A binder for this DUF433 domain-containing protein, from candidate division MSBL1, faces a chemically mixed site. Acidic and basic side chains lie among leucines and an isoleucine, on helices and neighbouring loops. The problem is to decide where to pair a charge, where to offer a nonpolar surface, and how large each side chain should be.

Target sequence: MSEVKGKGSKIVKNEEVLGGKPRIEGTRIGVVDIVELYSELDYHPERIATELDLRIEQVFSALQYFYEHPNEIREEMKKRRNCSKNG

Starting nanobody: QVQLVESGGGLVQAGGSLTLSCVASGRTDDIRSMGWFRQAPGKEREFVAAISIFRRTTNYADSVKGRFTISRDDAKNTVYLQMNSLKPEETAVYYCAAGLWLYVKRASESYHYWGQGTQVTVSS

The predicted pose of the binder on its target:
Amino acid sequence: MSEVKGKGSKIVKNEEVLGGKPRIEGTRIGVVDIVELYSELDYHPERIATELDLRIEQVFSALQYFYEHPNEIREEMKKRRNCSKNG
Amino acid sequence: QVQLVESGGGLVQAGGSLTLSCVASGRTDDIRSMGWFRQAPGKEREFVAAISIFRRTTNYADSVKGRFTISRDDAKNTVYLQMNSLKPEETAVYYCAAGLWLYVKRASESYHYWGQGTQVTVSS
Repeated sequence: MSEVKGKGSKIVKNEEVLGGKPRIEGTRIGVVDIVELYSELDYHPERIATELDLRIEQVFSALQYFYEHPNEIREEMKKRRNCSKNG
Repeated sequence: QVQLVESGGGLVQAGGSLTLSCVASGRTDDIRSMGWFRQAPGKEREFVAAISIFRRTTNYADSVKGRFTISRDDAKNTVYLQMNSLKPEETAVYYCAAGLWLYVKRASESYHYWGQGTQVTVSS
């Protein structure tokens, strides 16, 4: 991304992308992906931005969404941890 | 959900090479990593290699480093395992796995979807 627009780094939901899970607009990077690196692996936001080729404000927007909707994001992470292949 | 289909297995002489492929279909936009495990008769399933689709980071079992290469074709939702200098002890069923975690995991229980496997037989 060579230029930052005034739209910034919105968190959006579309049923067609990630089944409607919250994500960074213009990417397939979900809020849970940011939270995985931030909370589980203790990455600093700057490292997350570098590793995922994001602007730092996109990372902070995802973290803000998490702090505003923690139960939604924690439920998604629980589902990932409890996944079973034999259903 | 997600279906994984492996191909490319077969019989090869020791020292030879094979390329395995795994195609993911279905609701694949959640997948964050893909990889390979293998299981020889009478043994537990073991990690071989995995790749993260966003971070492009790879992880290899020590026993295959330098000989195996994992790669991904994003446009085709396909992961490849190039296996060179194959050894008879690498005879096994090779399974494709896909997971929802960005961090490349070695533990099989961390992977959410599995293929049915493809047989690789390395003759001496």

All structures and outcomes here are computed, and none has been checked by experiment. Residues are numbered sequentially along each chain, without an antibody numbering scheme. Each trial makes replacements in the nanobody and is compared with the incumbent, the best design so far.

## Trial 1

How does predicted affinity change with p.Phe54Asp?

Result: It falls sharply. In CDR2, Phe54 packs against the target's Arg28 and Ile29. With aspartate, the nanobody cannot be placed reliably, so the new contacts are unknown. A small charged group is probably a poor substitute for a nonpolar surface beside isoleucine.

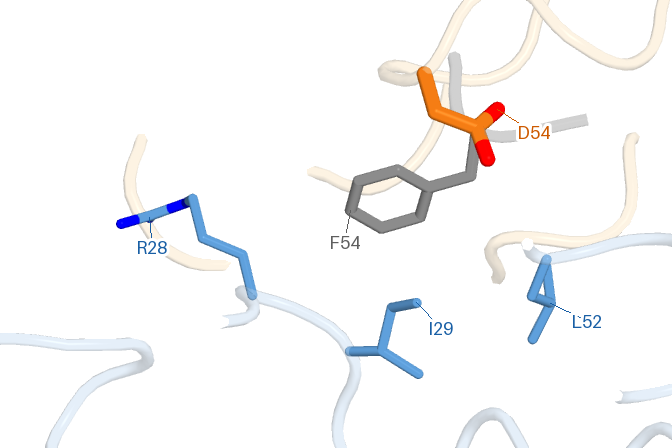
The p.Phe54Asp replacement, old side chain gray and new orange, with target Arg28, Ile29 and Leu52 in blue. In every panel, a dashed line is a polar contact in that particular model; the text counts only contacts that most of the models share.

## Trial 2

Does predicted binding go down after p.Asp30Glu and p.Leu102Val?

Result: No, it goes up, and both replacements enter the incumbent. In CDR1, Asp30's salt bridge to target Lys21 gives way to a glancing contact between Glu30 and target Leu18. In CDR3, Val102 keeps the backbone hydrogen bond to target Glu36 and the packing on Leu37, while exchanging Leu52 for Asp33 and Glu36. The shorter side chain may fit this helix better, but the pair cannot be separated here.

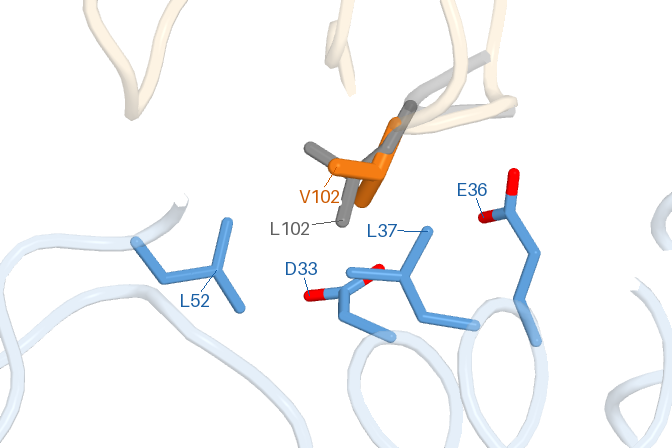
The p.Leu102Val replacement with target Asp33, Glu36, Leu37 and Leu52.

## Trial 3

Is modelled binding impaired by p.Arg56His and p.His112Ser?

Result: Yes, and the incumbent stays. CDR2's Arg56 forms a salt bridge with target Asp53, which histidine only brushes. CDR3's His112 hydrogen-bonds to the target's Arg80 backbone and packs on Cys83, whereas serine merely grazes Cys83 and Ser84. The binder's Arg55 also leaves target Leu52. Either replacement could be responsible.

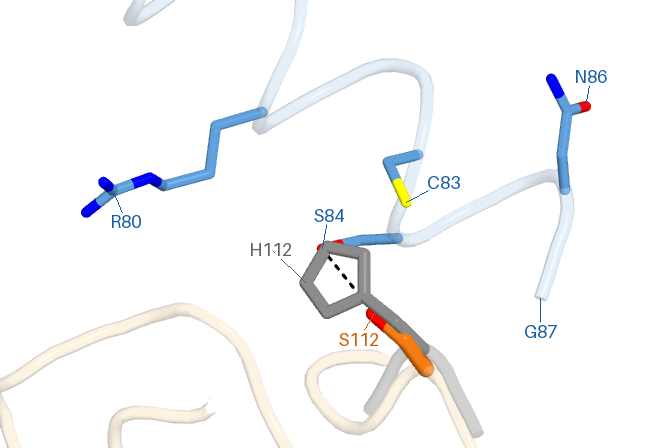
The p.His112Ser replacement with target Arg80, Cys83 and Ser84.

## Trial 4

What is the predicted effect of p.Arg55Leu on binding?

Result: Positive, so Leu55 is carried forward. This CDR2 position gives up its salt bridge to target Glu51, keeps packing on Glu51 and Leu52, and adds Leu37. Nonpolar contact between leucines seems to be worth more here than a charge pair, which must compete with water.

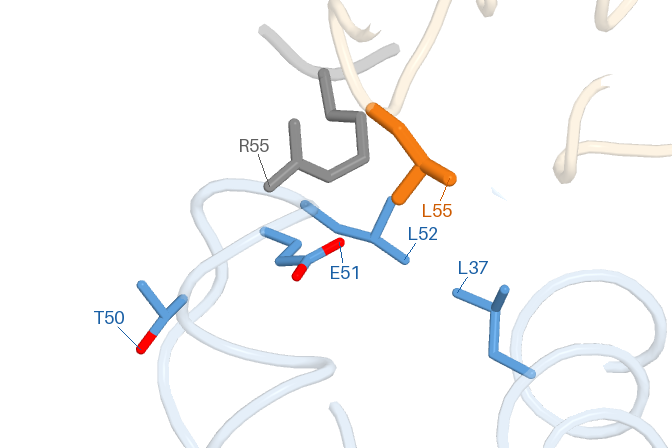
The p.Arg55Leu replacement with target Leu37, Glu51 and Leu52.

## Trial 5

Is p.Trp101Arg predicted to be a help, a hindrance or neither?

Result: A hindrance, and it is dropped. In CDR3, Trp101 spreads across the target's Glu36, Met77, Arg80 and Arg81, but arginine packs only on Arg81. The binder's Val102 also loses its packing on target Glu36, and its Tyr103 loses a backbone hydrogen bond to that residue. A positive charge may be awkward so near the target's arginines.

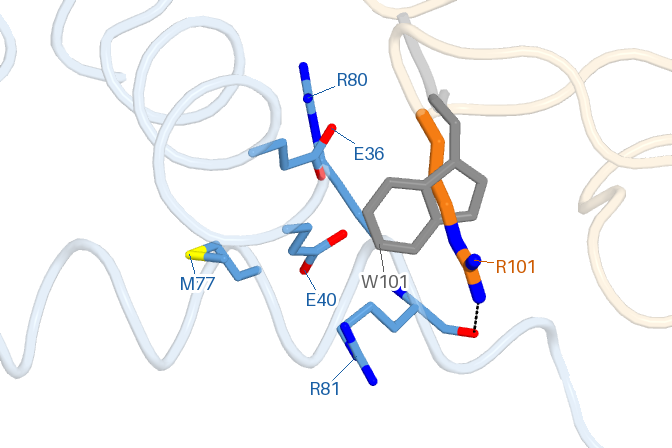
The p.Trp101Arg replacement with target Glu36, Met77, Arg80 and Arg81.

## Trial 6

Are p.Arg32Lys and p.Val102Leu together expected to enhance or reduce affinity?

Result: They are expected to reduce it greatly, and neither is kept. In CDR1, Lys32 retains the salt bridge to target Asp33 and stays near the like-charged Arg80. It lacks arginine's packing on Asp33 and hydrogen bond to the target's Arg28 backbone, suggesting that charge alone cannot replace the broad guanidinium group. However, Leu102 also exchanges packing on target Glu36 for Leu52, so the cost may be shared.

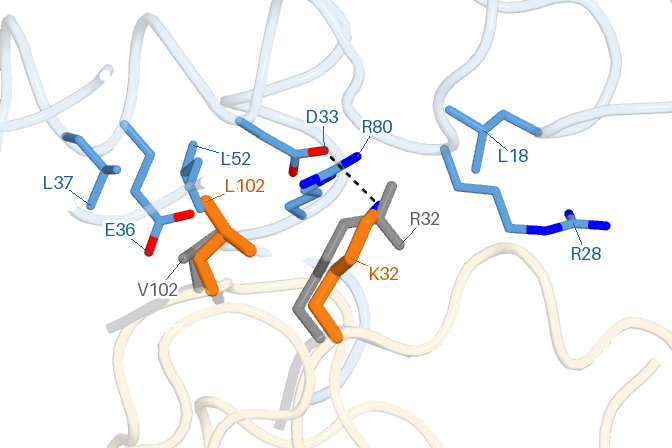
The p.Arg32Lys and p.Val102Leu replacements with target Arg28, Asp33, Glu36, Leu37, Leu52 and Arg80.

## Trial 7

What happens to predicted affinity with p.Thr28Glu?

Result: It holds about steady, and the incumbent keeps threonine. Neither side chain at this CDR1 position makes lasting contact with the target, so the added charge apparently finds no partner.

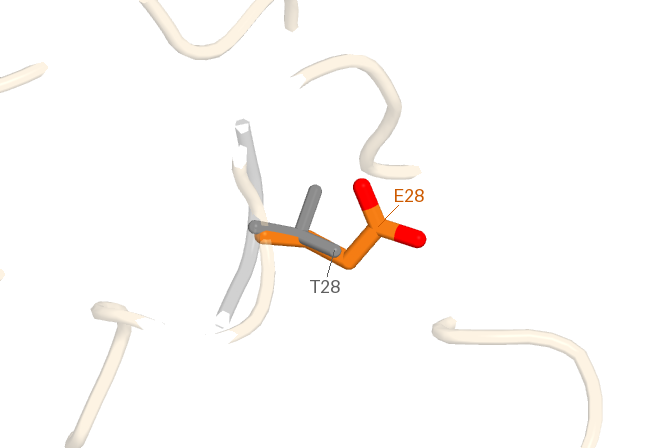
The p.Thr28Glu replacement, with no target residue near enough to draw.

## Trial 8

Does modelled binding go down after p.Val102Tyr?

Result: Yes, steeply, so valine stays. Tyrosine keeps valine's contacts with target Asp33, Glu36 and Leu37 and also reaches Leu52, but the binder's Phe54 comes away from target Ile29. The bulky ring may crowd the interface and displace CDR2. Touching more of the target need not mean fitting it better.

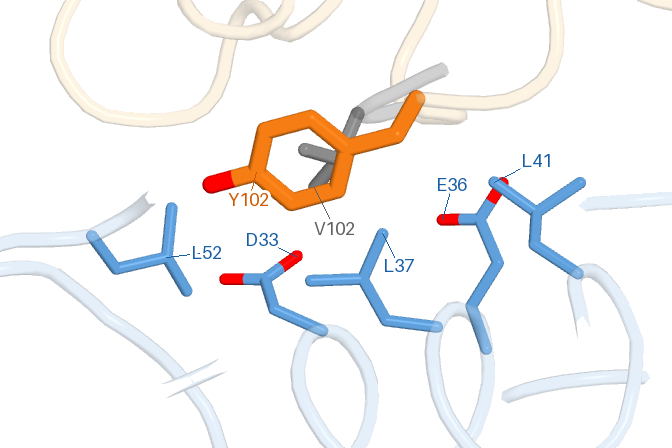
The p.Val102Tyr replacement with target Asp33, Glu36, Leu37 and Leu52.

## Trial 9

Is predicted binding impaired by p.Trp101Ser?

Result: No, it is roughly preserved, and the incumbent stands. Serine exchanges all of tryptophan's packing for a hydrogen bond to target Glu36, and the binder's Tyr103 again loses its backbone bond there. The large ring thus appears dispensable, and losing the Tyr103 bond cannot by itself explain trial 5.

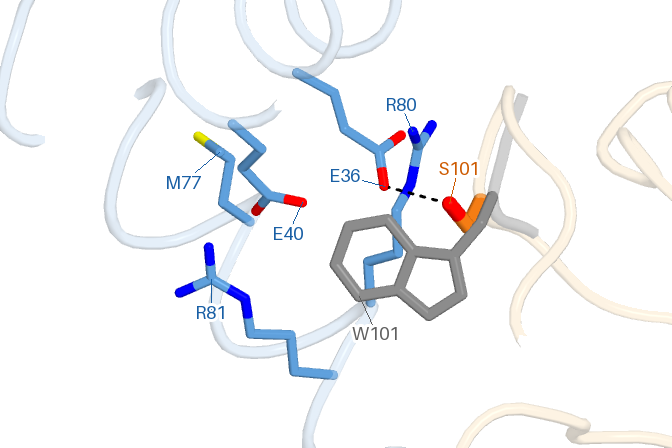
The p.Trp101Ser replacement with target Glu36, Met77, Arg80 and Arg81.

## Trial 10

What is the modelled effect of p.Arg32Asp with p.Trp101Tyr on binding?

Result: Strongly negative, and both are discarded. No dependable complex emerges to show new contacts. Aspartate puts a negative charge where Arg32 pairs with target Asp33, so repulsion is a plausible cause. Yet tyrosine also replaces the ring lying against target Arg80 and Arg81, and its share is unknown.

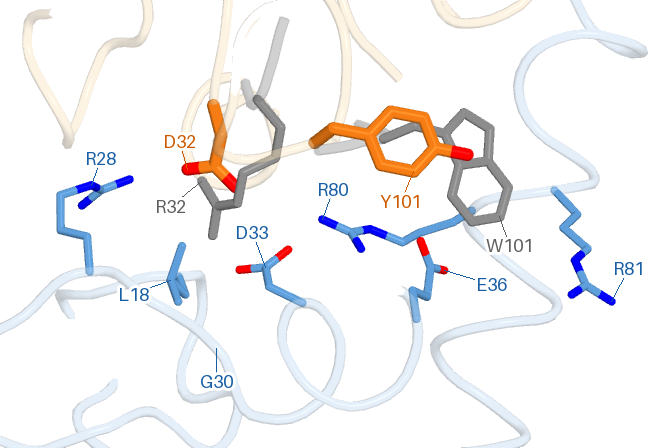
The p.Arg32Asp and p.Trp101Tyr replacements with target Arg28, Asp33, Glu36, Arg80 and Arg81.

## Trial 11

Is p.Phe54Arg predicted to help binding, hinder it or do neither?

Result: It hinders, and phenylalanine stays. Firm packing on target Arg28 and Ile29 becomes only light contact with those residues, Glu51 and Leu52. Both charges have now fared badly here, which suggests that the position needs a nonpolar side chain.

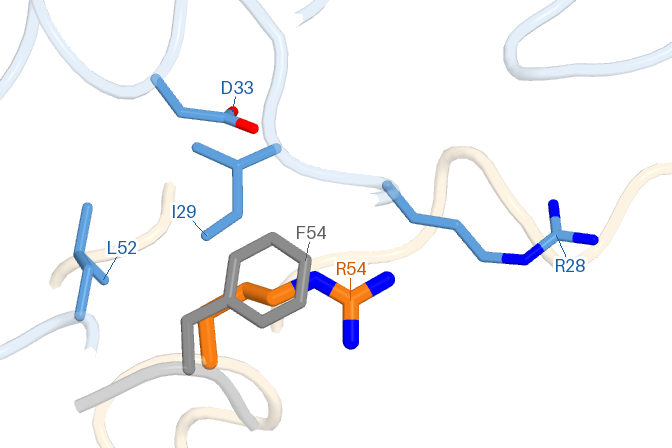
The p.Phe54Arg replacement with target Arg28, Ile29, Asp33 and Leu52.

## Trial 12

Is p.Ser110Arg expected to enhance or reduce affinity?

Result: Neither is expected, and it is not adopted. In CDR3, Ser110 only skims target Cys83, while arginine forms salt bridges with target Glu36 and Glu40. Those pairings may just repay the cost of restraining a flexible side chain and stripping water from the charges.

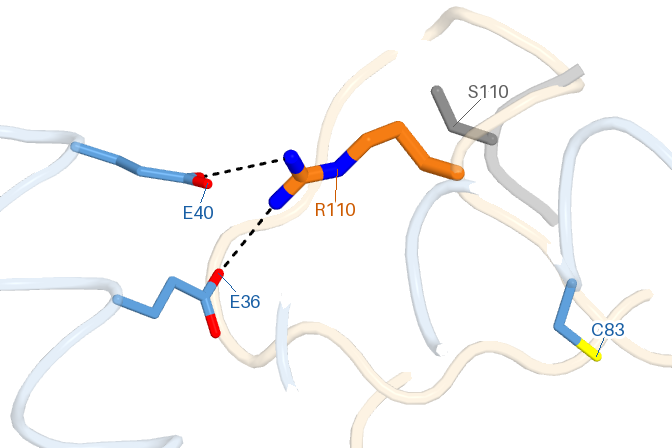
The p.Ser110Arg replacement with target Glu36, Glu40 and Cys83.

## Trial 13

How does predicted affinity respond to p.Phe54Leu?

Result: It rises, and Leu54 joins the incumbent. Leucine keeps the packing on target Ile29 and trades Arg28 for Asp33, while the binder's Leu55 stops packing on target Glu51. Unlike aspartate and arginine, leucine preserves the nonpolar character, and its smaller, branched shape may settle in better than a flat ring.

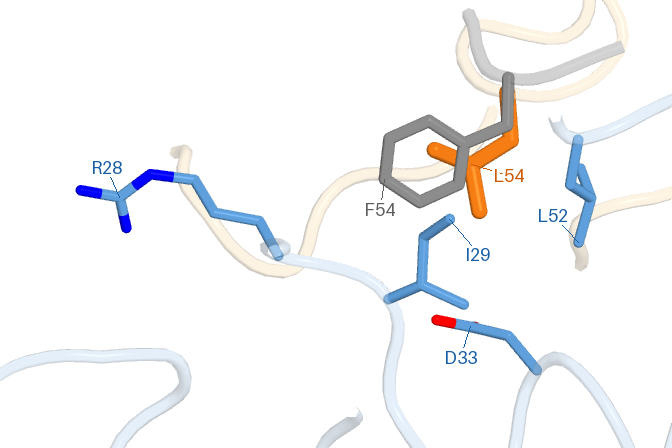
The p.Phe54Leu replacement with target Arg28, Ile29, Asp33 and Leu52.

## Trial 14

Does predicted binding go down after p.Val102Leu alone?

Result: Yes, so valine remains. Leucine keeps the backbone bond to target Glu36 and packs on Asp33 and Leu37, but no longer on Glu36. The binder's Leu55 gains target Leu52, while its Leu54 loses target Ile29 and Asp33. As with tyrosine, extra bulk seems to unseat position 54. This supports a role for valine in trial 2, although the surrounding design has changed.

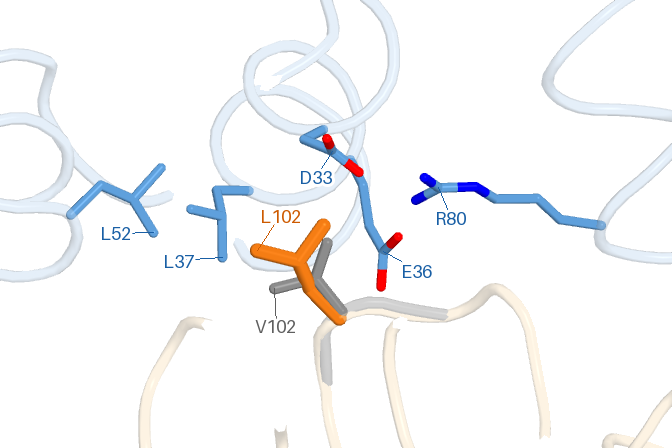
The p.Val102Leu replacement with target Asp33, Glu36, Leu37 and Leu52.

## Trial 15

Is modelled binding impaired by p.Ser33Thr and p.Trp101Arg?

Result: No, it is about preserved, and the incumbent is unchanged. The binder's position 33, in CDR1, makes no stable contact either way. Trp101 now packs on target Glu36, Arg80 and Arg81 and hydrogen-bonds to the Arg80 backbone. Arginine instead forms salt bridges with Glu36 and Glu40 while packing on Arg80.

The binder's Tyr103 swaps its backbone bond to target Glu36 for a hydrogen bond to Glu40, and its Val102 leaves target Asp33. The salt bridges, absent in trial 5, may offset the losses.

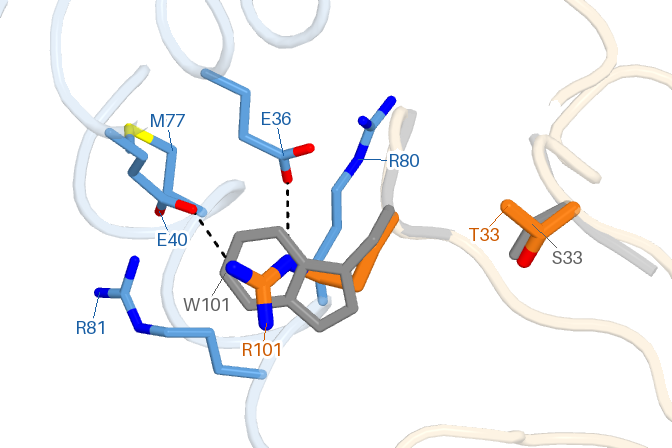
The p.Ser33Thr and p.Trp101Arg replacements with target Glu36, Glu40, Arg80 and Arg81.

## Trial 16

What is the predicted effect of p.Trp101Leu on binding?

Result: Neutral, so tryptophan stays. Leucine packs on the same target residues, Glu36, Arg80 and Arg81, without the hydrogen bond. The binder's Leu55 regains target Glu51 as its Leu54 loses target Ile29. Like serine, leucine suggests that this position does not require an aromatic ring.

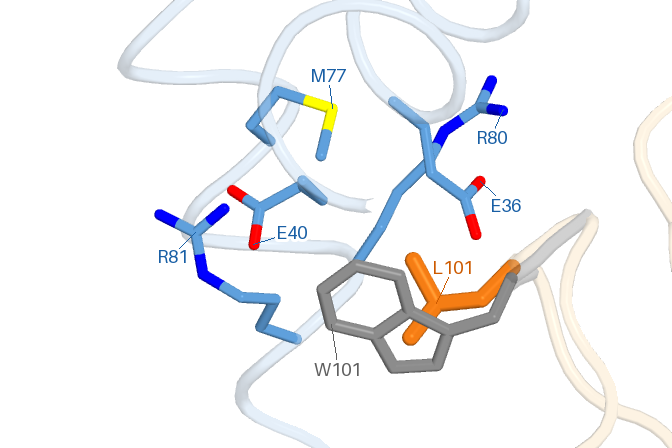
The p.Trp101Leu replacement with target Glu36, Arg80 and Arg81.

## Trial 17

Are p.Thr57Asn and p.Trp101Arg predicted to be a help, a hindrance or neither?

Result: A hindrance, and neither is kept. Position 57, in CDR2, has no persistent target contact before or after. Arg101 pairs with target Glu40 but packs against the like-charged Arg81, and the binder's Tyr103 loses its backbone bond to target Glu36. Arginine lies against Arg81 in both its unfavorable trials, hinting at repulsion, though an indirect effect of Asn57 remains possible.

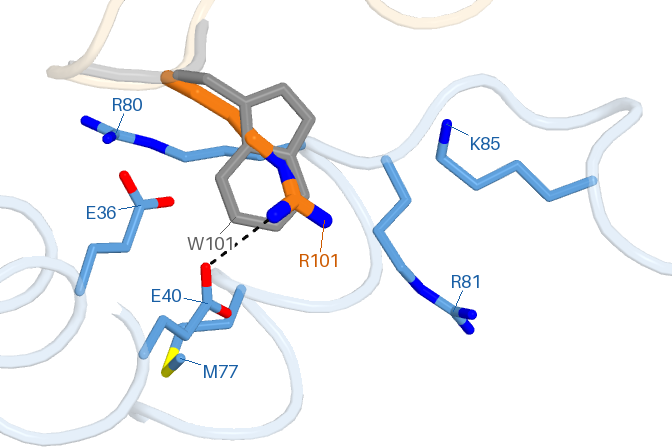
The p.Trp101Arg replacement with target Glu36, Glu40, Arg80 and Arg81.

## Trial 18

Is p.Ala107Ser expected to enhance or reduce affinity?

Result: Neither is expected, and alanine stays. This CDR3 position does not engage the target steadily in either form, so the added hydroxyl seems to have nothing to contribute.

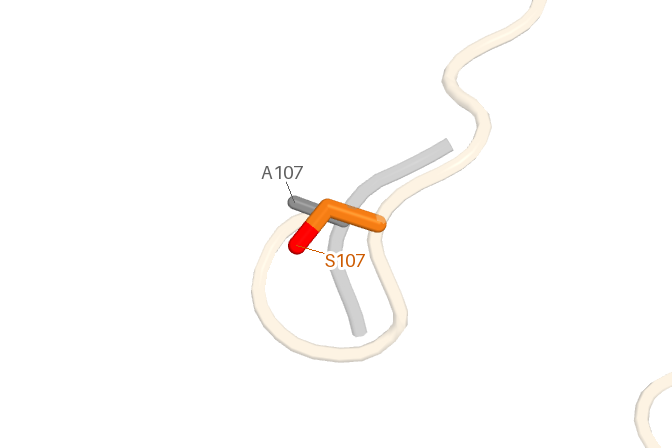
The p.Ala107Ser replacement, with no target residue within drawing range.

## The overall best design

The incumbent from trial 13 finishes best, carrying p.Asp30Glu, p.Phe54Leu, p.Arg55Leu and p.Leu102Val. Its predicted binding is far better than the starting nanobody's, and its interface is modelled with confidence.

Final sequence: QVQLVESGGGLVQAGGSLTLSCVASGRTDEIRSMGWFRQAPGKEREFVAAISILLRTTNYADSVKGRFTISRDDAKNTVYLQMNSLKPEETAVYYCAAGLWVYVKRASESYHYWGQGTQVTVSS

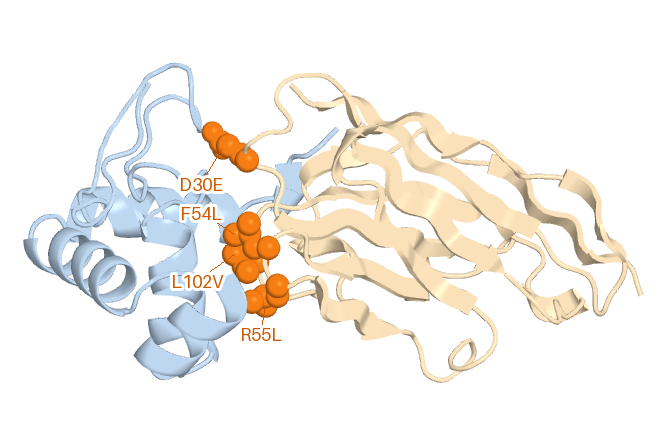
The whole final complex, target pale blue and binder pale orange, with side chains that differ from the start as orange spheres.

## What this target wants from a binder

The predictions favor compact nonpolar side chains at the binder's positions 54, 55 and 102. Leu54 packs on target Ile29 and Asp33, Leu55 on target Leu37, and Val102 on target Asp33, Glu36 and Leu37. Backbone hydrogen bonds run from binder positions 102 and 103 to target Glu36, and from Leu100 to target Arg80, while the binder's Tyr103 packs on target Leu41.

In CDR1, the model supports keeping Arg32 against target Asp33 and the Arg28 backbone, though it is only ever replaced alongside another residue. The same caution applies to keeping the binder's Arg56 and His112. In the final complex, the binder's Asp29 and Glu30 both pack on target Leu18 and pair with target Arg28 and Lys21, respectively.

Binder position 101 tolerates tryptophan, leucine or serine, while the replacements tried at 28, 107 and 110 bring no predicted gain. The predictions argue against either charge at 54, side chains bulkier than valine at 102, arginine at 101, and assuming that an extra salt bridge will strengthen binding.